# Nanobody variants against an archaeal Holliday junction resolvase

The starting nanobody covered a largely hydrophobic surface of its target, an archaeal Holliday junction resolvase (possibly a single domain of it). This surface comprised the last strand of the chain and parts of the neighboring strands and helices. All structures and binding effects described here were computed, not measured.

Target sequence: MVTNYERGRAFEYRVKQYLEKQGYFVVRSAGSHFPDLIAIKHGKVLAVEVKRYKPSQSVIQEVEEKAQELLRYGITPCLAYLDGDGKIRLVIL

Starting nanobody: QVQLQESGGGLVQAGGSLRLSCTYSGQIIRPYAMGWFRQAPGKERETVATIRWLSGNTQYADAVKGRFTISRDNAKDTVYLEMNSLKPEDTAVYYCASLGFNPGTGKFDNWGQGTQVTVSS

Predicted complex (target, then binder):
Amino acid sequence: MVTNYERGRAFEYRVKQYLEKQGYFVVRSAGSHFPDLIAIKHGKVLAVEVKRYKPSQSVIQEVEEKAQELLRYGITPCLAYLDGDGKIRLVIL
Amino acid sequence: QVQLQESGGGLVQAGGSLRLSCTYSGQIIRPYAMGWFRQAPGKERETVATIRWLSGNTQYADAVKGRFTISRDNAKDTVYLEMNSLKPEDTAVYYCASLGFNPGTGKFDNWGQGTQVTVSS
């Protein structure tokens, strides 16, 4: 039986692989709830929170609040989720 | 290398309707927000409507509330501006723009070419 935690970790790995194919160097955070991934490319740093499904507006707001401190460091906060069409969607927070 | 392509402008009679479209491409990451802006001759460019990409939350200028609707289609990477009950004072060049690719700026900084909307009386 695959737990929700294991399902979430598998999807996080898919997002990491997707970003690597797009030319990013990607590091996973150990034990952190934000961000799940750091992705780096040509002086661009993404802080990526990964959700298996498109989150509710209240969850979006919570993630945005956590992400706001990163803007002053020139880090781009992003959300990755799996859309209903099976595609990974990345959106700037 | 974000690209915005606008369409749907034209000449329309007062009271009529138009739908503007803006297709976003060139990046795998969607912007924080998209917006429609307009500039009439002799006036500064002004915000018409914005939409937060992820949430779909919208904001409108007071002058267009109740008449214009901004929306998005995630599958087509497209933002729309539905313009109803058009008035001659809506005559302007309408621009699509995106926000978010330059963190910390807080400004719409990537722009389309503009499309003319002319409302005759």
């Amino acid at each position: 039986m695959v737990t929700n935690y294991e399902r979430g970790r598998a999807f996080e790995y898919r997002v990491k692989q997707y970003l690597e194919k797009q030319g990013y160097f990607v590091v996973r955070s150990a034990g952190s709830h934000f961000p799940d991934l750091i992705a780096i490319k040509h002086g661009k740093v993404l802080a990526v929170e990964v959700k298996r499904y498109k989150p509710s507006q209240s969850v979006i707001q919570e993630v945005e609040e956590k992400a706001q401190e990163l803007l002053r460091y020139g880090i781009t906060p992003c959300l990755a989720y799996l859309d209903g069409d099976g595609k990974i969607r990345l959106v700037i927070l | 290398q974000v690209q915005l392509q606008e369409s749907g402008g034209g000449l329309v009679q007062a009271g009529g309707s138009l739908r503007l479209s803006c297709t976003y491409s060139g990046q795998i990451i969607r912007p924080y927000a998209m917006g429609w802006f307009r500039q009439a001759p002799g006036k500064e460019r002004e915000t018409v409507a914005t939409i937060r990409w992820l949430s779909g939350n919208t904001q409108y200028a007071d002058a267009v509330k109740g008449r214009f609707t901004i929306s998005r289609d995630n599958a087509k990477d497209t933002v729309y501006l539905e313009m109803n009950s058009l008035k001659p004072e809506d005559t302007a060049v309408y621009y699509c723009a995106s926000l978010g690719f330059n963190p910390g700026t807080g400004k719409f900084d990537n722009w389309g070419q503009g499309t003319q909307v002319t409302v005759s009386s």

Residues are numbered sequentially along each chain, without an antibody numbering scheme. Every swap was in the binder, and each variant was built on and compared with the template, meaning the best design up to that point.

In the starting model, the binder's CDR1 lay along the last strand, where R30 made backbone hydrogen bonds with target L90 and I92. In CDR2, R52 formed a salt bridge with target E64 and L54 rested on a hydrophobic patch. CDR3 touched target L71 and I92.

1. I29F/S55T was predicted to be favorable for binding. In CDR1, I29 had touched target L46, L90, V91 and I92. The phenylalanine gave up V91 but reached L19, Y24 and C78, probably filling this hydrophobic pocket more completely. In CDR2, T55 only grazed target I60 and lost the backbone hydrogen bond that serine had made to target Q57. The two effects could not be separated, and both swaps entered the template.

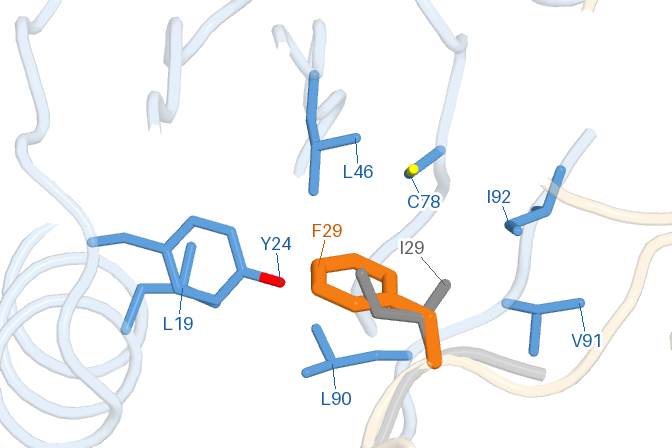
I29F among target L19, Y24, L46, C78 and L90, with the old side chain in gray, the new one in orange and target residues in blue. Throughout, dashed lines are the polar contacts of just the one model drawn; the text follows the consensus of the predictions, so the two can differ.

2. The R30G/R52L variant, set against the template, was a much weaker predicted binder. G30 kept the backbone bonds to target L90 and I92 but had no side chain to lay against V91. L52 could not replace the salt bridge to target E64 and found no lasting contact. Either loss may have contributed.

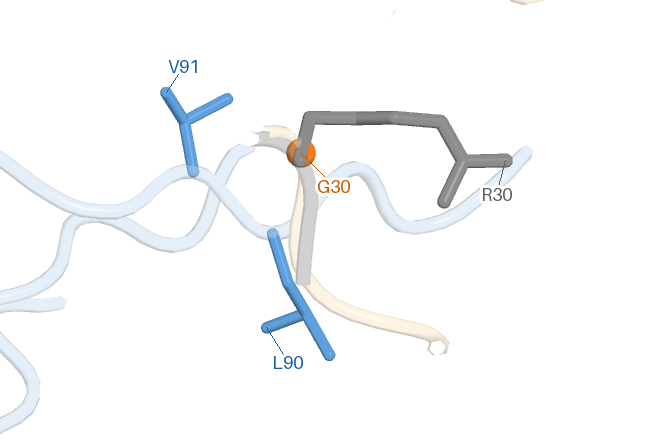
R30G beside target L90 and V91.

3. For the F29R/R30N variant, the computed strength of binding shrank sharply. The complex could not be modelled reliably, so the new contacts were unknown. F29 had occupied the hydrophobic pocket, and burying a charged arginine there would likely be costly. Asparagine also offered less hydrocarbon than R30 had presented to target V91.

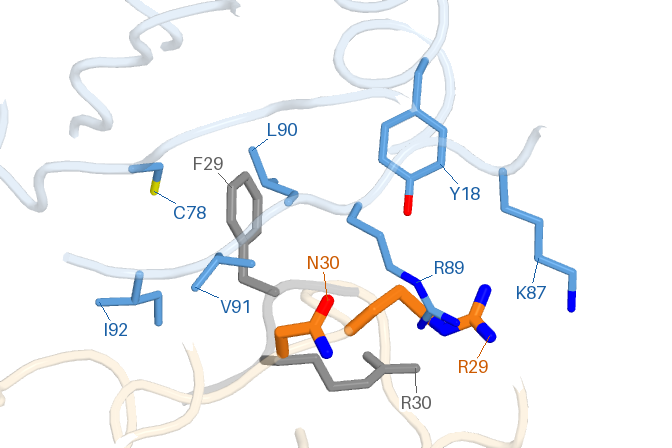
F29R/R30N with target C78, R89, L90, V91 and I92.

4. I28E/R30G was predicted to be strongly unfavorable for binding. In CDR1, I28 had rested against target Q22 and L90. Glutamate instead made a hydrogen bond to target Y24 and a salt bridge with K41. These polar gains apparently did not make up for the packing lost, which included position 30 against target V91 and F29 against target C78.

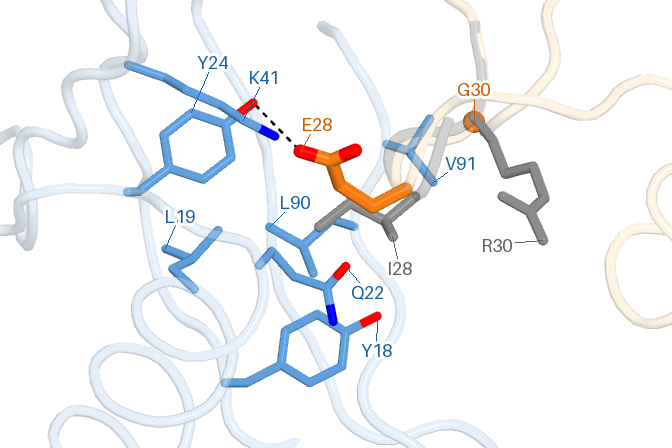
I28E/R30G with target Q22, Y24, K41, L90 and V91.

5. The F29N/Y32F variant was modelled as a far weaker binder than the template. Its placement on the target was uncertain. A small polar asparagine seemed a poor match for the pocket that F29 had filled. The other CDR1 swap removed the hydroxyl from Y32, which had lain against target L93.

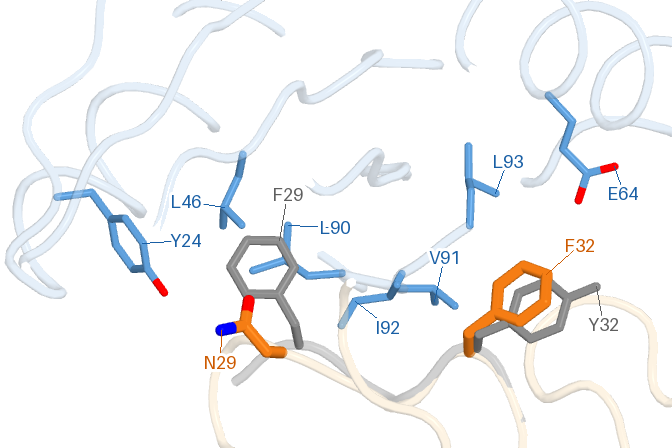
F29N/Y32F laid onto the earlier design's pose, with target Y24, L46, E64, L90 and L93.

6. With Y32F/W53Q/F101W, the predicted strength of binding fell steeply. No dependable pose emerged. Besides altering Y32, the swaps removed the CDR2 tryptophan that had covered target V91 and enlarged the CDR3 ring that had sat against target K44, L46 and I92. Lost packing and crowding were both plausible causes.

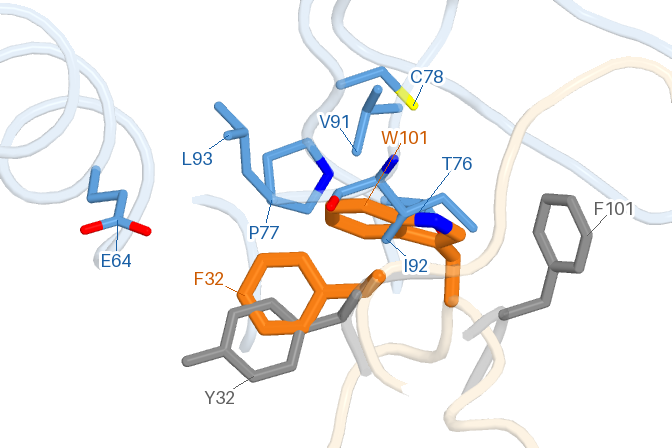
F101W and Y32F laid onto the earlier design's pose, with target E64, T76, I92 and L93.

7. Y32F/P103G was computed to be highly unfavorable for binding. Again the binder had no well-defined position. P103 had only brushed target L71 and G74 to T76, but glycine may have loosened CDR3. Every Y32F variant had now fared badly, which suggested a role for the hydroxyl, although that swap was never made alone.

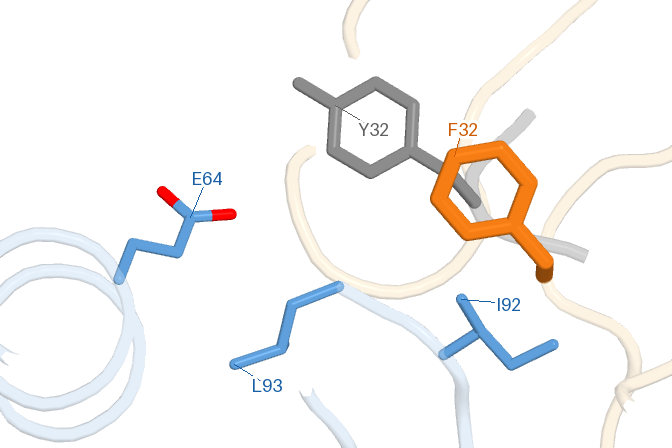
Y32F beside target E64, I92 and L93.

8. The R30K/G104R variant was a stronger predicted binder than the template. Lysine preserved both the backbone bonds to target L90 and I92 and the packing on V91. In CDR3, G104 had made no lasting contact, whereas arginine reached target L71, presumably through the hydrocarbon part of its side chain. That contact may have helped, and both swaps were carried forward.

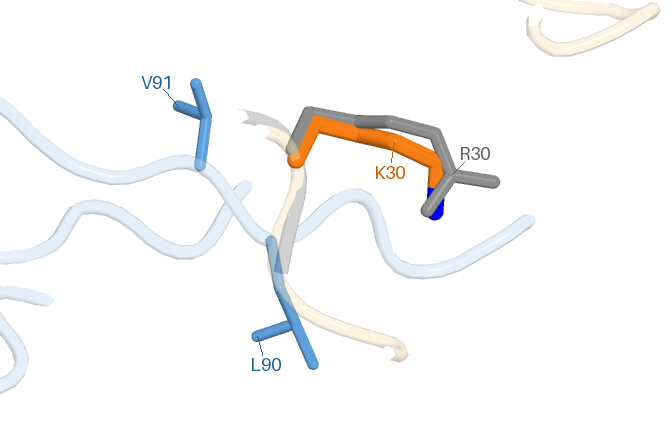
R30K beside target L90 and V91.

9. For F29Y/L54I/R104W, the modelled strength of binding declined. Y29 touched only target L90 and I92, giving up L19, Y24, L46, V48 and C78, perhaps because its hydroxyl did not suit the pocket. I54 lost target L79 and the backbone hydrogen bond to target K54. W104 spread from target L71 onto G74, I75 and T76, but this wider contact came without a net benefit.

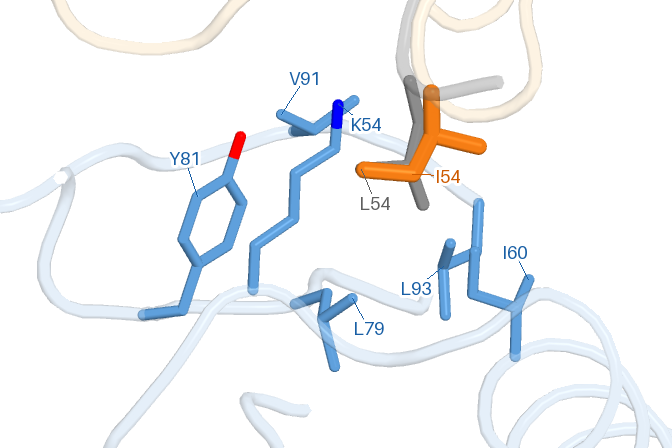
L54I among target K54, I60, L79, Y81 and V91.

10. T55H/G100N was predicted to be unfavorable for binding. T55 had by now settled against target Q57, while histidine only skimmed Q57 and I60. In CDR3, N100 pressed more closely on target I92 than glycine had, but neighboring F101 lost its contact with target L46 and its backbone bond to T76. The losses may have outweighed the gain.

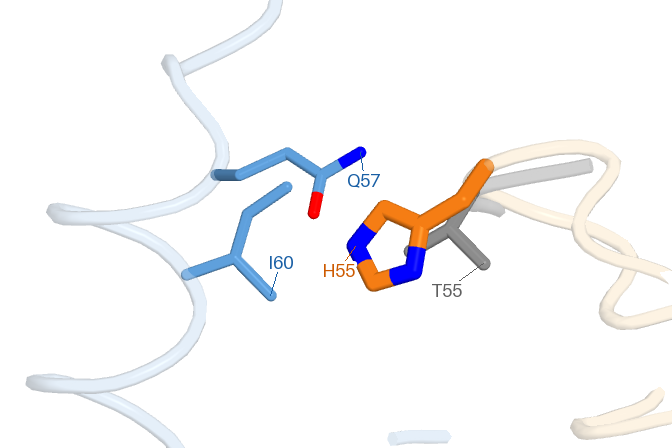
T55H beside target Q57 and I60.

11. Against the template, the R52V/T55Y variant was a weaker binder in the prediction. Y55 extended from target Q57 to K54, S56 and I60, and hydrogen-bonded to the backbone of target P55 and S56. V52, however, lost the salt bridge to target E64 and made no stable contact. As in variant 2, the missing charge pair was a likely cost.

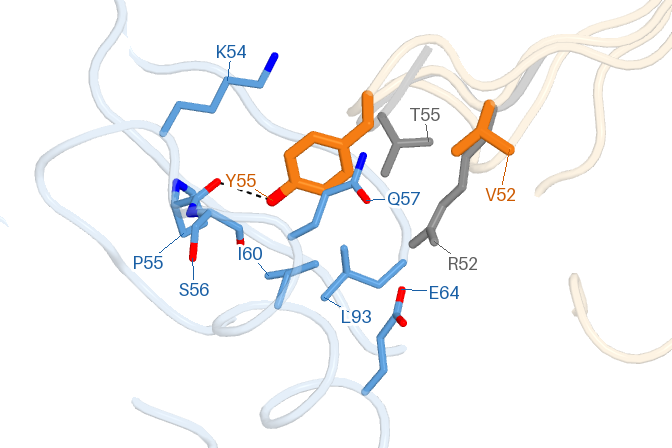
T55Y/R52V with target K54, P55, S56, Q57, I60 and E64.

12. For the F29L/G100N variant, the predicted strength of binding persisted at about the same level. Leucine kept target L46 and L90 and added I92, but no longer reached L19, Y24, V48 or C78. N100, like glycine, scarcely met target I92. The contacts did not explain why the smaller footprint cost so little, though leucine did keep position 29 hydrophobic. The template was retained.

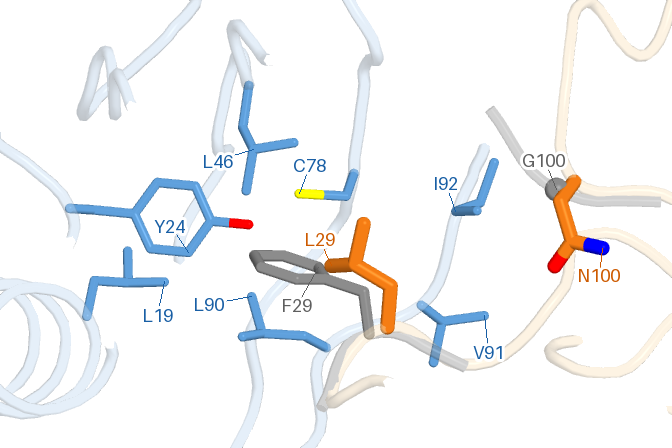
F29L/G100N with target L19, Y24, L46, C78, L90 and I92.

13. K30R/P31V/R52I was predicted to be very unfavorable for binding. The model gave no trustworthy pose. Arginine had served at position 30 in earlier templates, so the other swaps were likelier causes. Isoleucine could not pair with target E64, and P31, despite only grazing target V91 and I92, may have held CDR1 in shape.

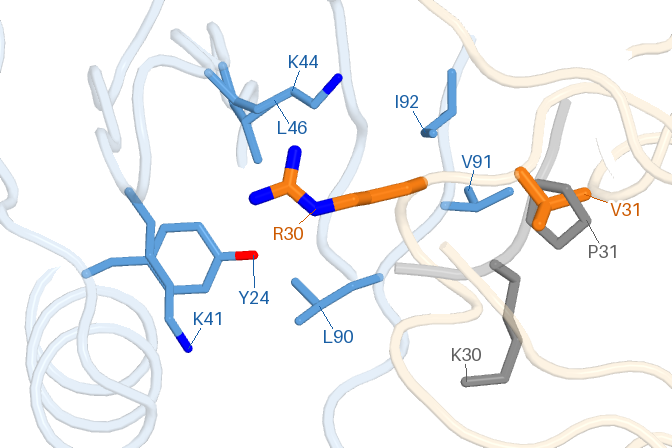
K30R and P31V laid onto the earlier design's pose, with target L90, V91 and I92.

14. The F29I/P31V/L54F variant was computed to be a much weaker binder than the template. I29 withdrew to target L90 and I92, and V31 made only a glancing contact with I92. F54 added target P55 and L93 but lost the backbone bond to target K54, while adjacent W53 came off target V91. The larger ring may have displaced CDR2.

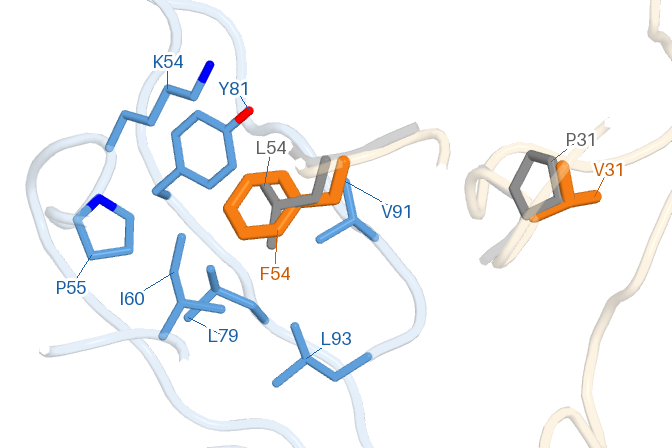
L54F and P31V with target K54, P55, I60, L79, Y81, V91 and L93.

15. With P31E/Y32W/N57T, the expected strength of binding dropped greatly. The pose was too uncertain to assign contacts. The swaps put a charge where P31 had bordered hydrophobic target V91 and I92, and a bulkier ring where Y32 had met target L93. In CDR2, N57 had only lightly touched target Q57, so the CDR1 changes seemed the more probable cause.

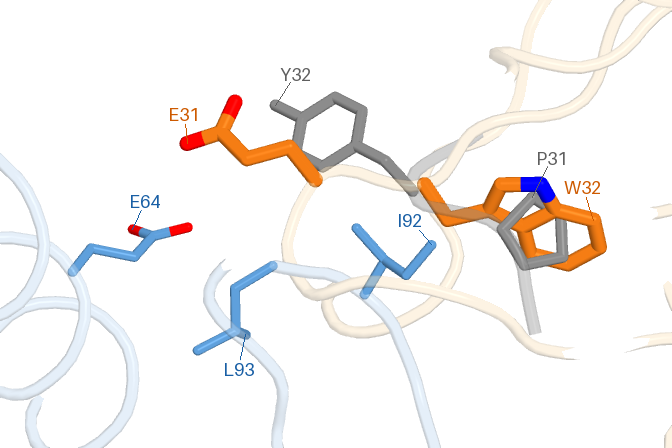
Y32W and P31E laid onto the earlier design's pose, with target E64, I92 and L93.

16. L54W/F101K was modelled as strongly unfavorable for binding. Like phenylalanine in variant 14, W54 stayed on the hydrophobic patch but lost the backbone bond to target K54, and W53 again left target V91. K101 only brushed target T76, giving up the backbone bond there and the packing of F101 on K44, L46 and I92. A lysine may also have been ill suited to a place near target K44.

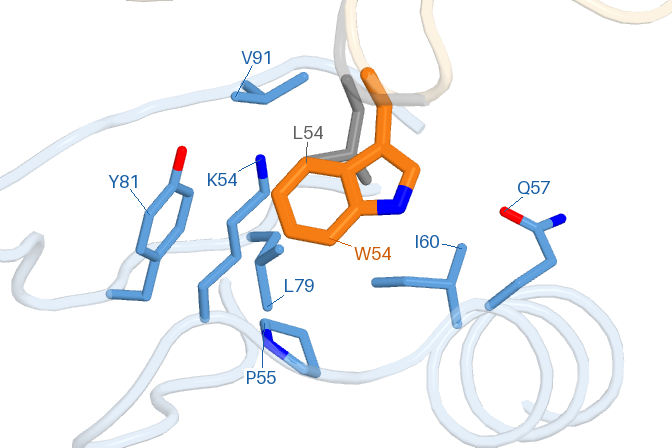
L54W among target K54, P55, I60, L79, Y81 and V91.

17. The F101H/R104K variant was predicted to be a roughly equivalent binder to the template. K104 touched target L71 as arginine had. H101 shed the same contacts as K101, yet with little apparent cost. This suggested that the loss of F101 packing did not by itself account for variant 16. The template stayed unchanged.

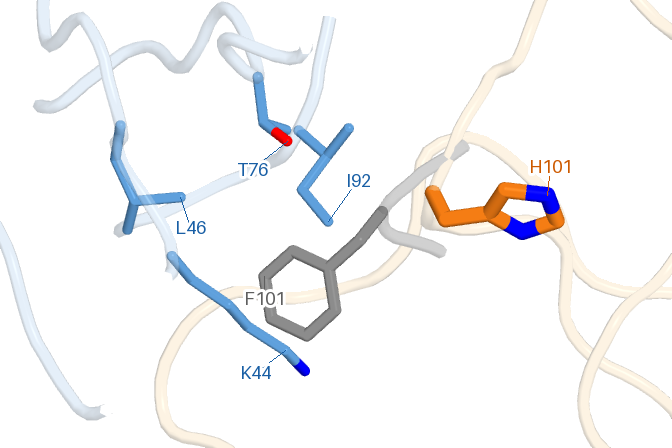
F101H beside target K44, L46, T76 and I92.

18. For the N102A/P103K/T105L variant, the predicted strength of binding grew. P103 had just grazed target I92 and L93, whereas lysine packed against L93 and hydrogen-bonded to its backbone. L93 ends the modelled chain, so a terminal carboxylate may have suited the positive charge. Positions 102 and 105 made no lasting contact before or after, while R104 left target L71 and F101 lost its backbone bond to target T76. K103 was the most evident explanation, though it was not tested alone, and all three swaps were kept.

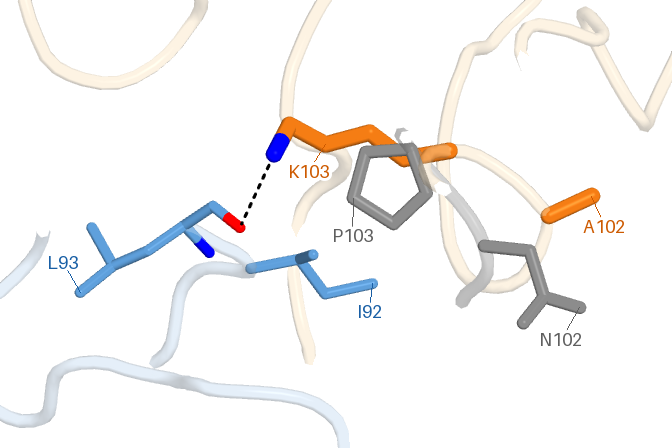
P103K and N102A beside target I92 and L93.

Variant 18 was the best design overall. It carried I29F/R30K/S55T/N102A/P103K/G104R/T105L, had a confidently modelled interface, and was predicted to bind far better than the starting nanobody.

Final nanobody: QVQLQESGGGLVQAGGSLRLSCTYSGQIFKPYAMGWFRQAPGKERETVATIRWLTGNTQYADAVKGRFTISRDNAKDTVYLEMNSLKPEDTAVYYCASLGFAKRLGKFDNWGQGTQVTVSS

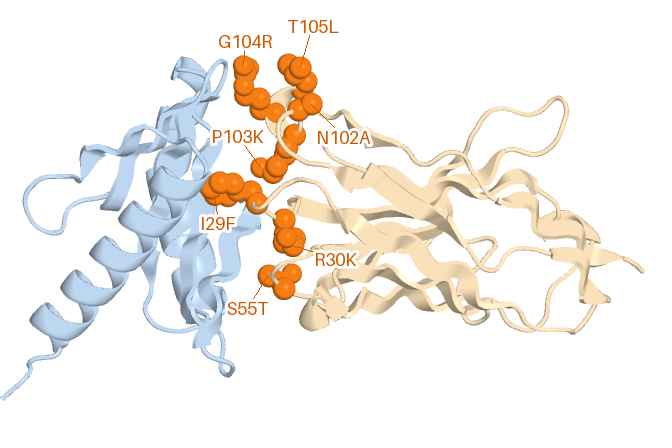
The final complex, with the target in pale blue, the binder in pale orange and the side chains that differ from the start as orange spheres.

Because swaps always came in groups, the preferences at individual positions remain inferences. The predictions favored a CDR1 bonded backbone to backbone with target L90 and I92, with lysine or arginine at binder position 30 covering target V91. The pocket of target L19, Y24, L46, V48, C78 and L90 suited phenylalanine at position 29, with leucine tolerated. Binder I28, P31 and Y32 were best left in place.

In CDR2, the predictions favored R52 opposite target E64, W53 on target V91, and a leucine-sized residue at position 54 against target I60, L79, Y81 and V91. In CDR3, they favored a lysine at 103 reaching target L93, and phenylalanine or histidine at 101. Changes to avoid, on the same computed evidence, were polar or charged residues at 29, glycine at 30, aliphatic residues at 52, and branching near the backbone or large rings at 54.